# Substitutions in an antibody Fv against a Methylothermaceae thiamine-binding protein domain-containing protein

Target sequence: MQIQVEFSIVPIGGDPHLARDIARCQQILLEHGLHVELHAMGTNIEGDWDTVMTAIRACHQALHQAGRPRLYGVLKIVSAGDGEKPFEDKVNRVQQFMVAGAD

Starting Fv: VH: QVQLQQSGPRLVRPSQTLSLTCAISGDSISGGYQFWSWIRQSPSRGLEWLGRTLLIYGGSNKYAVSVESRITVNPDTSRNQFTLQLNSVTPEDTALYYCARGSQKRRSPWVLDYWGQGTLVTVSS VL: QSALTQPASVSGSPGQSITISCTGTSSDFGNDHPVHWYQQHPDKAPKVLLYEVNKRPSGVSSRFSGSKSGNTASLTISGLQAEDQADYHCQSIDSDYLTVFGGGTKLTVL

Folding the sequences together gives this model.
Amino acid sequence: MQIQVEFSIVPIGGDPHLARDIARCQQILLEHGLHVELHAMGTNIEGDWDTVMTAIRACHQALHQAGRPRLYGVLKIVSAGDGEKPFEDKVNRVQQFMVAGAD
Amino acid sequence: QVQLQQSGPRLVRPSQTLSLTCAISGDSISGGYQFWSWIRQSPSRGLEWLGRTLLIYGGSNKYAVSVESRITVNPDTSRNQFTLQLNSVTPEDTALYYCARGSQKRRSPWVLDYWGQGTLVTVSS
Amino acid sequence: QSALTQPASVSGSPGQSITISCTGTSSDFGNDHPVHWYQQHPDKAPKVLLYEVNKRPSGVSSRFSGSKSGNTASLTISGLQAEDQADYHCQSIDSDYLTVFGGGTKLTVL
């Protein structure tokens, strides 16, 4: 089942600088063959449900192994039967109405 | 426009190292979101994925089990290219070798959207 | 590291429809592993024909369609034309998320 996820992961305690942690997560997500778009508040992911969840678990495991004892994660999940549009298509559709007006 | 240009020798003797280069134009190997792959093709085995490099967080290289003890894929960010090294070759390594880009853009995971022109490498004495 | 199984060859006459199968194991073809198809003319590199089972890149004819049911993906070519004579390869990923290819199918247009 194809899903879209907004994923965030925040270490609780320790060094507040997360850039290395997020870069490691990007690597893990890409290694699982997922579509990945990093943004300021988290990461947009598209892919198979089981693959996404496996990769997110791997992110947590990798950060714990790297010395992060506590992690706060948030997942926003969208699932639909056939026909859920990619993130880019959703953005492009909104942009079309911004140019063409409200009709 | 992305183009992949291959170079390297077409004849290699058994037990030597096969070394091929793939030069990239129209894209950057250091972009972080593309897989740069080597594939080979023979009449007996068809297309065979050999390995790929991903340049993110210190690099991630993966290789097919069939060659993992003999293969290295090396990126070169300063020259915008990547290389294949296959050690200890035998006549069974005779094949048409391709480099290719694996796109992670949109909904095209693992698709090989740009390919090099191919290099026929013959392994014989 | 499972191979994908394709027929070695298929043939058809101009105007007919033909189907090329690509069969994997459940570990390779679980419900949502991607399936991509490549067309390869003689002396040319493969070119993306379909991606993610049934999606066509820009410039690919609607005569090419794809489907997947269980552990079998299918490429269907309708209205067969002489220029469709080529090798066709399927691709997916294995349980370690590494690329795997089918053995390839040679299509002959009679």

The site on this thiamine-binding-domain protein centres on a helical stretch from R20 to H32, the G33–L34 loop and the strand carrying H35 and V36, with D48, D50 and T51 alongside. Initially, CDR-H1 and CDR-H2 cover the helix, CDR-H3 reaches the loop and strand, and the light chain meets target H32, D48 and T51.

Numbering is sequential along each chain, not by an antibody scheme. All structures here are computed models, so every effect on binding is a prediction, not a measurement.

## Heavy-chain F35W and R106L

This mutant is predicted to perform on par with the baseline, the starting Fv. In CDR-H1, F35 rests against target L30, whereas tryptophan hydrogen-bonds to that residue's backbone and contacts target E31 and G33. In CDR-H3, R106 only grazes target H35, and leucine finds no lasting partner. Neither substitution is kept.

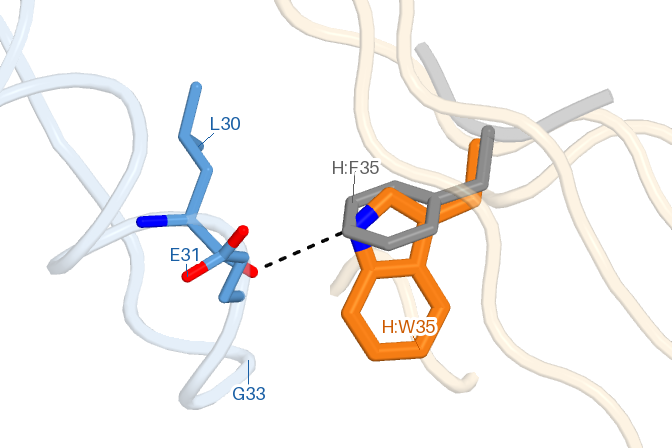
Heavy-chain F35W near target L30, E31 and G33, with the old side chain gray, the new one orange and target residues blue. Throughout, dashed lines are the polar contacts of just the one model drawn; only those that persist from model to model count as bonds in the text.

## Heavy-chain R107G

R107G boosts predicted binding and joins the baseline. The CDR-H3 arginine forms a salt bridge with target E46 and leans on target P86, while glycine merely brushes target H35. Heavy-chain W110 also shifts from target H32 to L30. Losing a salt bridge does not explain a gain, but the loop may settle better without this arginine.

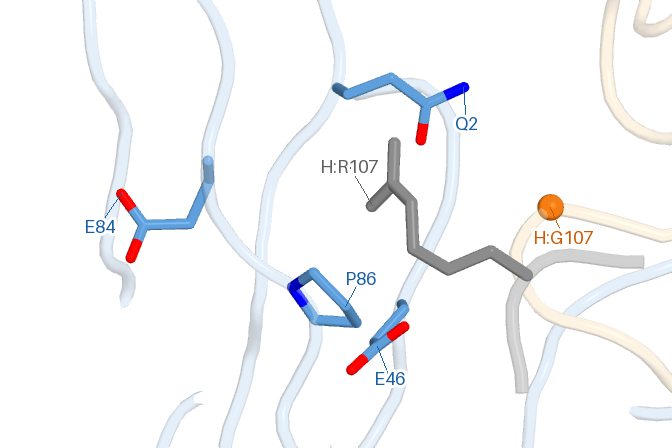
Heavy-chain R107G with target Q2, E46, E84 and P86.

## Heavy-chain W110L and light-chain D32G

Once these substitutions are introduced, the modelled Fv binds neither more tightly nor more weakly. Leucine in CDR-H3 keeps tryptophan's contact with target G33 but loses target L30, which heavy-chain Q104 picks up. In CDR-L1, glycine removes a negative charge beside target D48 and makes a backbone hydrogen bond to target Q2. The baseline stands.

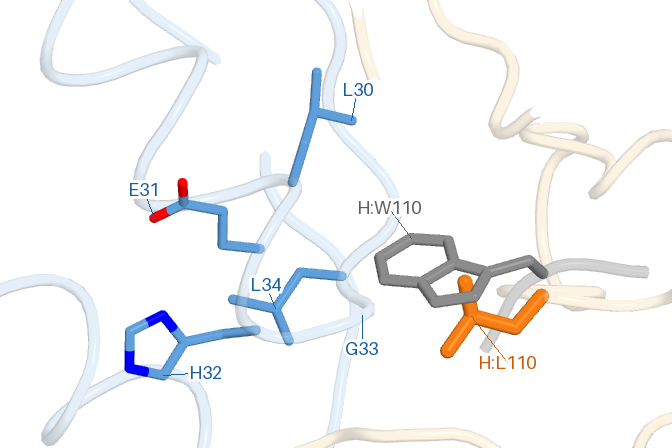
Heavy-chain W110L beside target L30 through L34.

## Heavy-chain R106E and W110Y

This pair leaves the Fv a stronger predicted binder, and both are carried forward. Heavy-chain R106, now salt-bridged to target E46, becomes a glutamate with no stable contact. Heavy-chain Y110 trades target L30 for E31, hydrogen-bonding to its backbone, and retains target G33. Heavy-chain R52 gains a salt bridge to the same glutamate, and heavy-chain L54 moves against it. Fuller engagement of target E31 plausibly helps, though neither substitution can be credited alone.

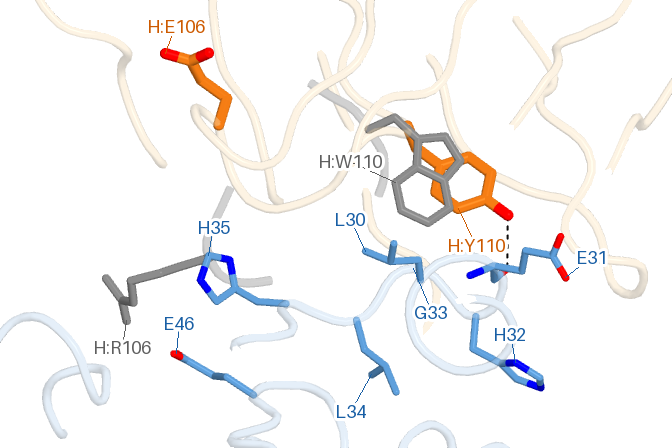
Heavy-chain W110Y and R106E with target L30 through H35 and E46.

## Heavy-chain G107Y and light-chain D32K

Against the target, this mutant is computed to match the baseline and is set aside. The backbone hydrogen bond from heavy-chain G107 to target H35 disappears, and tyrosine offers no steady replacement. Light-chain K32 touches target D50 and removes the like-charge pairing with target D48 and D50. The effects may cancel, or both may be small.

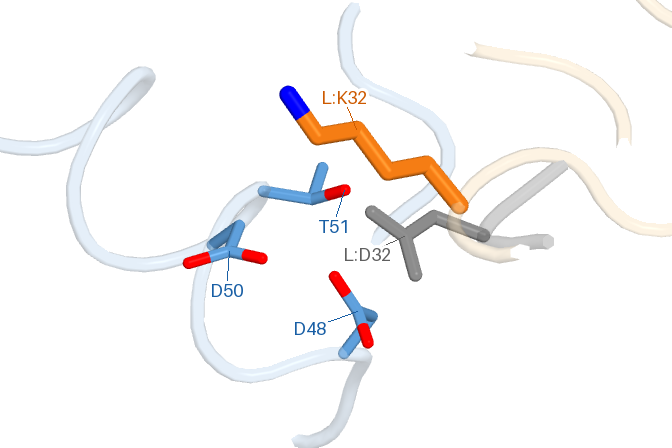
Light-chain D32K near target D48, D50 and T51.

## Heavy-chain G32Q and I56V

Together, G32Q and I56V reduce predicted binding and are dropped. Either residue at CDR-H1 position 32 only skims target L30. In CDR-H2, the shorter valine holds on to target Q27 but no longer reaches target Q26. The salt bridge from heavy-chain R52 to target E31 also breaks, and both losses could contribute.

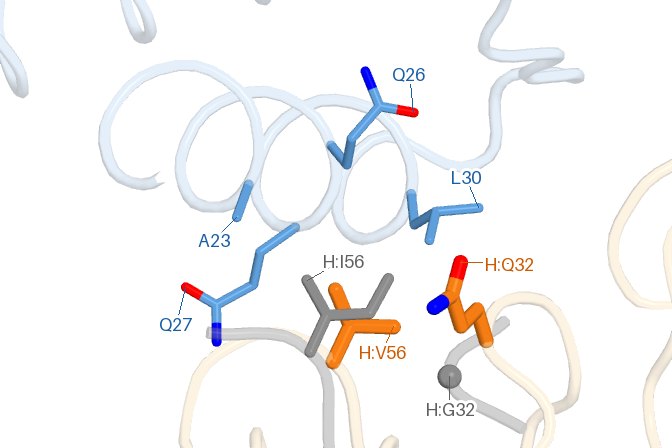
Heavy-chain I56V and G32Q with target A23, Q26, Q27 and L30.

## Heavy-chain R52S and Y57V

With R52S and Y57V, the Fv is expected to become a far weaker binder, so the baseline stays. The mutant cannot be placed reliably, leaving only the old contacts as evidence. Serine cannot reproduce the salt bridge to target E31, and valine is probably too small to cover target R20, A23, R24 and Q27 as tyrosine does.

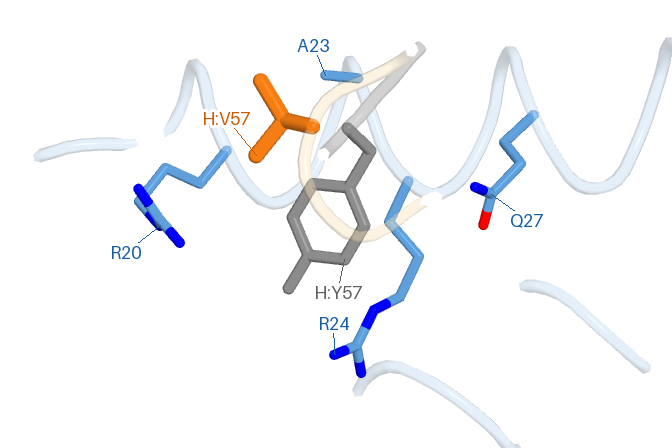
Heavy-chain Y57V, laid onto the baseline pose, with target R20, A23, R24 and Q27.

## Heavy-chain Y33F and Y57V

These substitutions leave a much weaker predicted binder, again without a dependable pose, and are discarded. In CDR-H1, Y33 lies against target L30 and hydrogen-bonds to target Q26, a bond for which phenylalanine lacks the hydroxyl. Y57V is shared with the previous mutant, making it a likely but unproven cause.

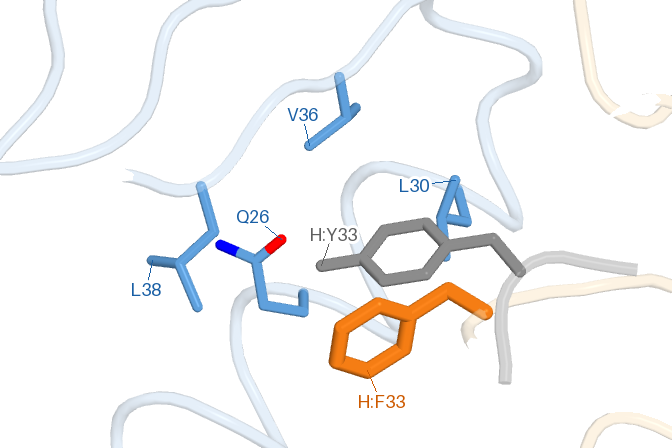
Heavy-chain Y33F with target Q26, L30, V36 and L38.

## Heavy-chain Q104I

The Q104I mutant performs far worse than the baseline in the prediction and is not kept. This CDR-H3 glutamine sits against target L30 and H35 and hydrogen-bonds to the backbone of target V36. No trustworthy pose emerges with isoleucine, suggesting that the strand needs a polar partner that a branched hydrocarbon cannot supply.

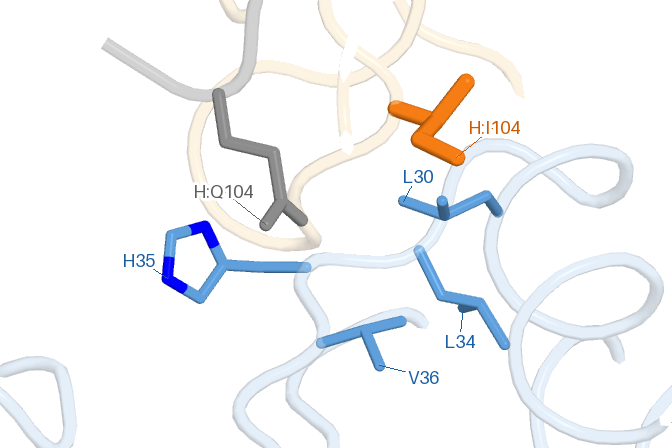
Heavy-chain Q104I, laid onto the baseline pose, with target L30, L34, H35 and V36.

## Heavy-chain G59D

In this Fv, G59D reduces modelled binding and is dropped. The CDR-H2 glycine lightly touches target Q27, while aspartate has no consistent contact. Heavy-chain I56 loses its backbone hydrogen bond to target Q27, and heavy-chain Y57 its packing there, so the added side chain probably disturbs the loop.

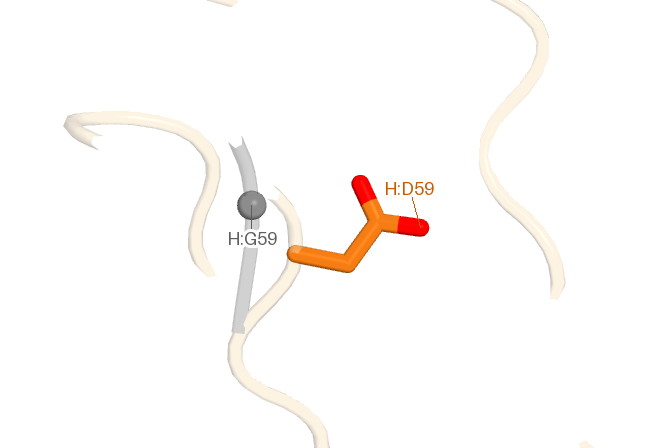
Heavy-chain G59D, with no target residue close enough to draw.

## Heavy-chain E106L and P109I

Once E106L and P109I are introduced, the Fv becomes a tighter predicted binder and the new baseline. Neither glutamate nor leucine at heavy-chain 106 steadily touches the target, and isoleucine meets target L30 as proline does. Light-chain D32 stops packing against target D48. These contacts explain little, although replacing proline may let CDR-H3 fit better.

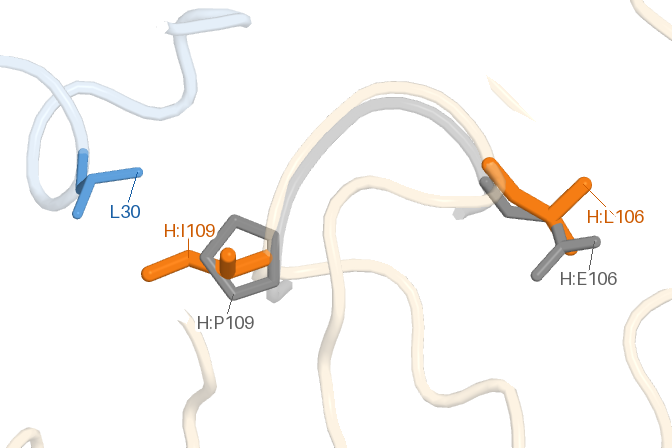
Heavy-chain P109I and E106L with target L30.

## Heavy-chain Q104L and light-chain D32N

This pair leaves the Fv a far weaker binder in the model and is rejected. Heavy-chain L104 retains target L30 but loses target H35 and V36, including the backbone hydrogen bond. Light-chain N32 replaces charge repulsion with a hydrogen bond to target D48, which looks benign. Given Q104I, losing the glutamine is the likelier cause.

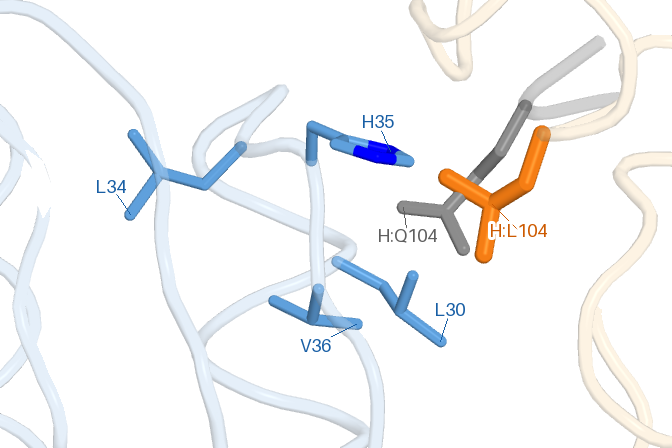
Heavy-chain Q104L with target L30, L34, H35 and V36.

## Light-chain D32G

On its own, D32G is predicted to perform level with the baseline and is not adopted. Glycine removes the carboxylate near target D48 and D50 and scarcely reaches the former. That repulsion apparently costs little.

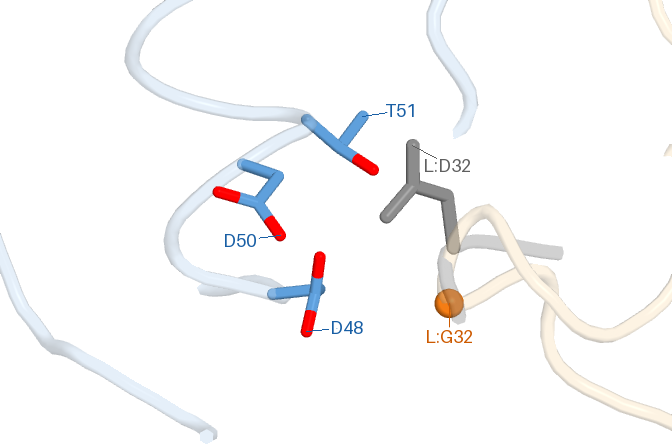
Light-chain D32G near target D48, D50 and T51.

## Heavy-chain L54V and S60Y

These CDR-H2 substitutions sharply reduce predicted binding and are discarded. Valine loses leucine's contact with target E31, while tyrosine stays against target Q27 but gives up serine's hydrogen bond to target E31. Heavy-chain I56 loses its backbone bond to target Q27, and heavy-chain Y57 slips off target R24 and Q27. The changed side-chain sizes seem to unseat the loop.

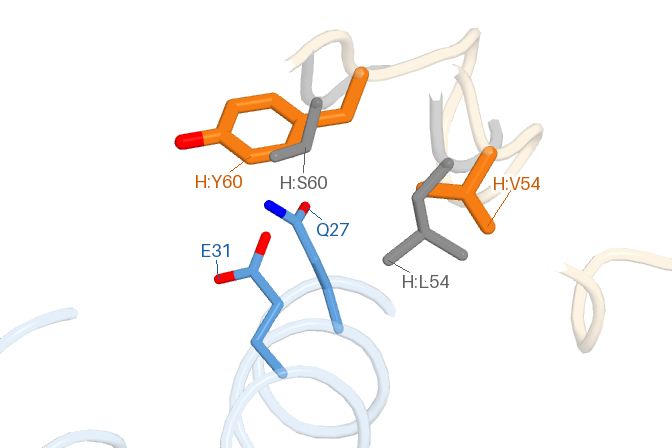
Heavy-chain S60Y and L54V with target Q27 and E31.

## Heavy-chain Q104T and light-chain Y97S

With both in place, the Fv is computed to bind far more weakly, with no reliable pose, and the baseline holds. Threonine is probably too short to reach the backbone of target V36 as glutamine does. Serine in CDR-L3 removes the ring resting on target H32. The result fits the other heavy-chain Q104 mutants, but either change may contribute.

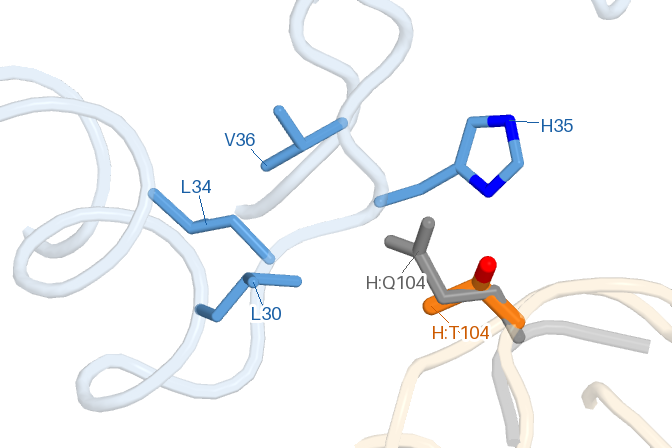
Heavy-chain Q104T with target L30, L34, H35 and V36.

## Heavy-chain L54F and I109V

L54F and I109V leave an equally good predicted binder and are not retained. Phenylalanine extends leucine's contact with target E31 to target Q27 and L30, while valine still meets target L30. Heavy-chain F35 gains target E31, and heavy-chain S60 loses target Q27. The broader packing brings no net benefit in this pairing.

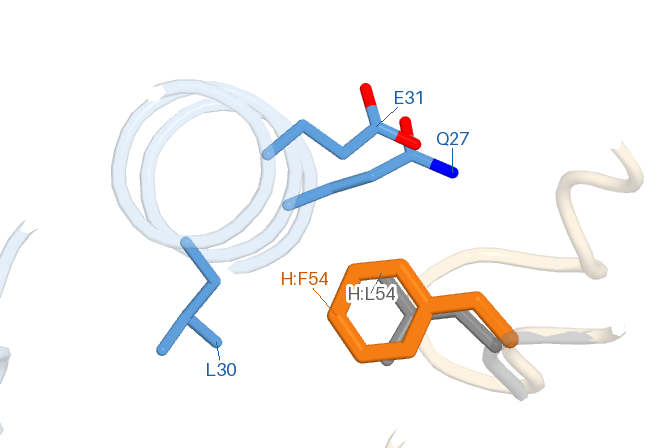
Heavy-chain L54F with target Q27, L30 and E31.

## Heavy-chain I56L and Y57R

Against the target, this mutant is expected to do worse than the baseline and is dropped. Leucine keeps target Q26 and Q27 but loses the backbone hydrogen bond to the latter. Arginine retains target A23 and R24, gives up target R20 and Q27, and puts positive charge beside target R24, probably a poor match.

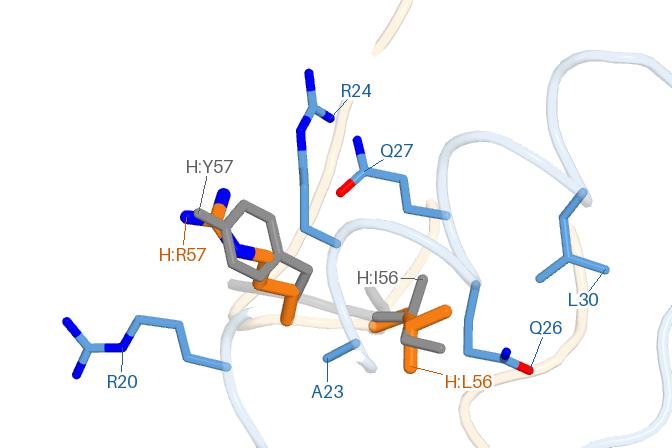
Heavy-chain Y57R and I56L with target R20, A23, R24, Q26 and Q27.

## Light-chain D32W and Y97F

These substitutions do not appreciably alter predicted binding, and the baseline remains. Tryptophan replaces the like-charge pairing with packing against target D48 and T51. Phenylalanine touches target H32 as tyrosine does, suggesting that the hydroxyl is dispensable.

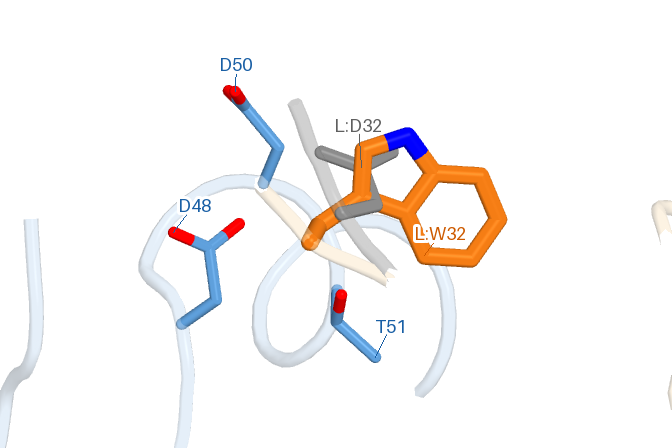
Light-chain D32W near target D48, D50 and T51.

## Heavy-chain R106L, R107G, P109I and W110Y combined

The best design carries these four CDR-H3 substitutions. It is predicted to bind far better than the starting Fv, with moderate confidence in its modelled interface.

Final Fv: VH: QVQLQQSGPRLVRPSQTLSLTCAISGDSISGGYQFWSWIRQSPSRGLEWLGRTLLIYGGSNKYAVSVESRITVNPDTSRNQFTLQLNSVTPEDTALYYCARGSQKLGSIYVLDYWGQGTLVTVSS VL: QSALTQPASVSGSPGQSITISCTGTSSDFGNDHPVHWYQQHPDKAPKVLLYEVNKRPSGVSSRFSGSKSGNTASLTISGLQAEDQADYHCQSIDSDYLTVFGGGTKLTVL

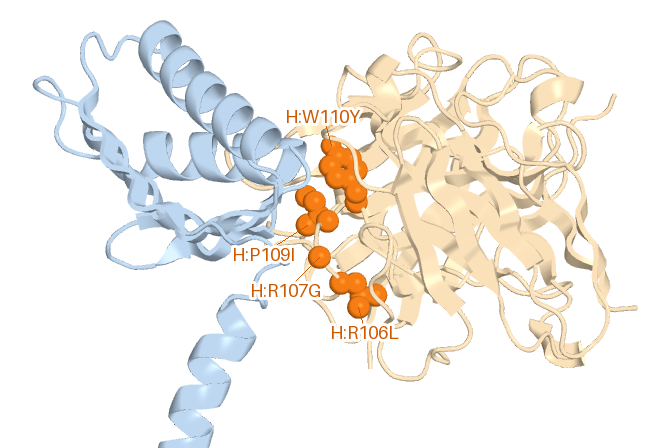
The whole final complex, with the target pale blue, the binder pale orange and side chains that differ from the start as orange spheres.

## What the target wants from a binder

Along the target helix, the predictions favor preserving CDR-H2: an aromatic heavy-chain Y57 across target R20, A23, R24 and Q27, heavy-chain I56 with its backbone bond to target Q27, and small residues at heavy-chain 59 and 60. Heavy-chain Y33 hydrogen-bonds to target Q26, while heavy-chain R52, L54, S60 and Y110 surround target E31 with positive charge, packing and hydrogen bonds. Most of this evidence comes from paired substitutions.

At the strand, the clearest preference is for glutamine at heavy-chain 104, long and polar enough to bond to the backbone of target V36. The models also favor glycine over arginine at heavy-chain 107 and accommodate an aliphatic residue at heavy-chain 109 against target L30. Light-chain 32 appears tolerant, and either tyrosine or phenylalanine at light-chain 97 covers target H32.

The predictions argue against hydrophobic or short replacements for heavy-chain Q104, valine or arginine at heavy-chain 57, aspartate at heavy-chain 59, and shrinking heavy-chain 54 while enlarging heavy-chain 60.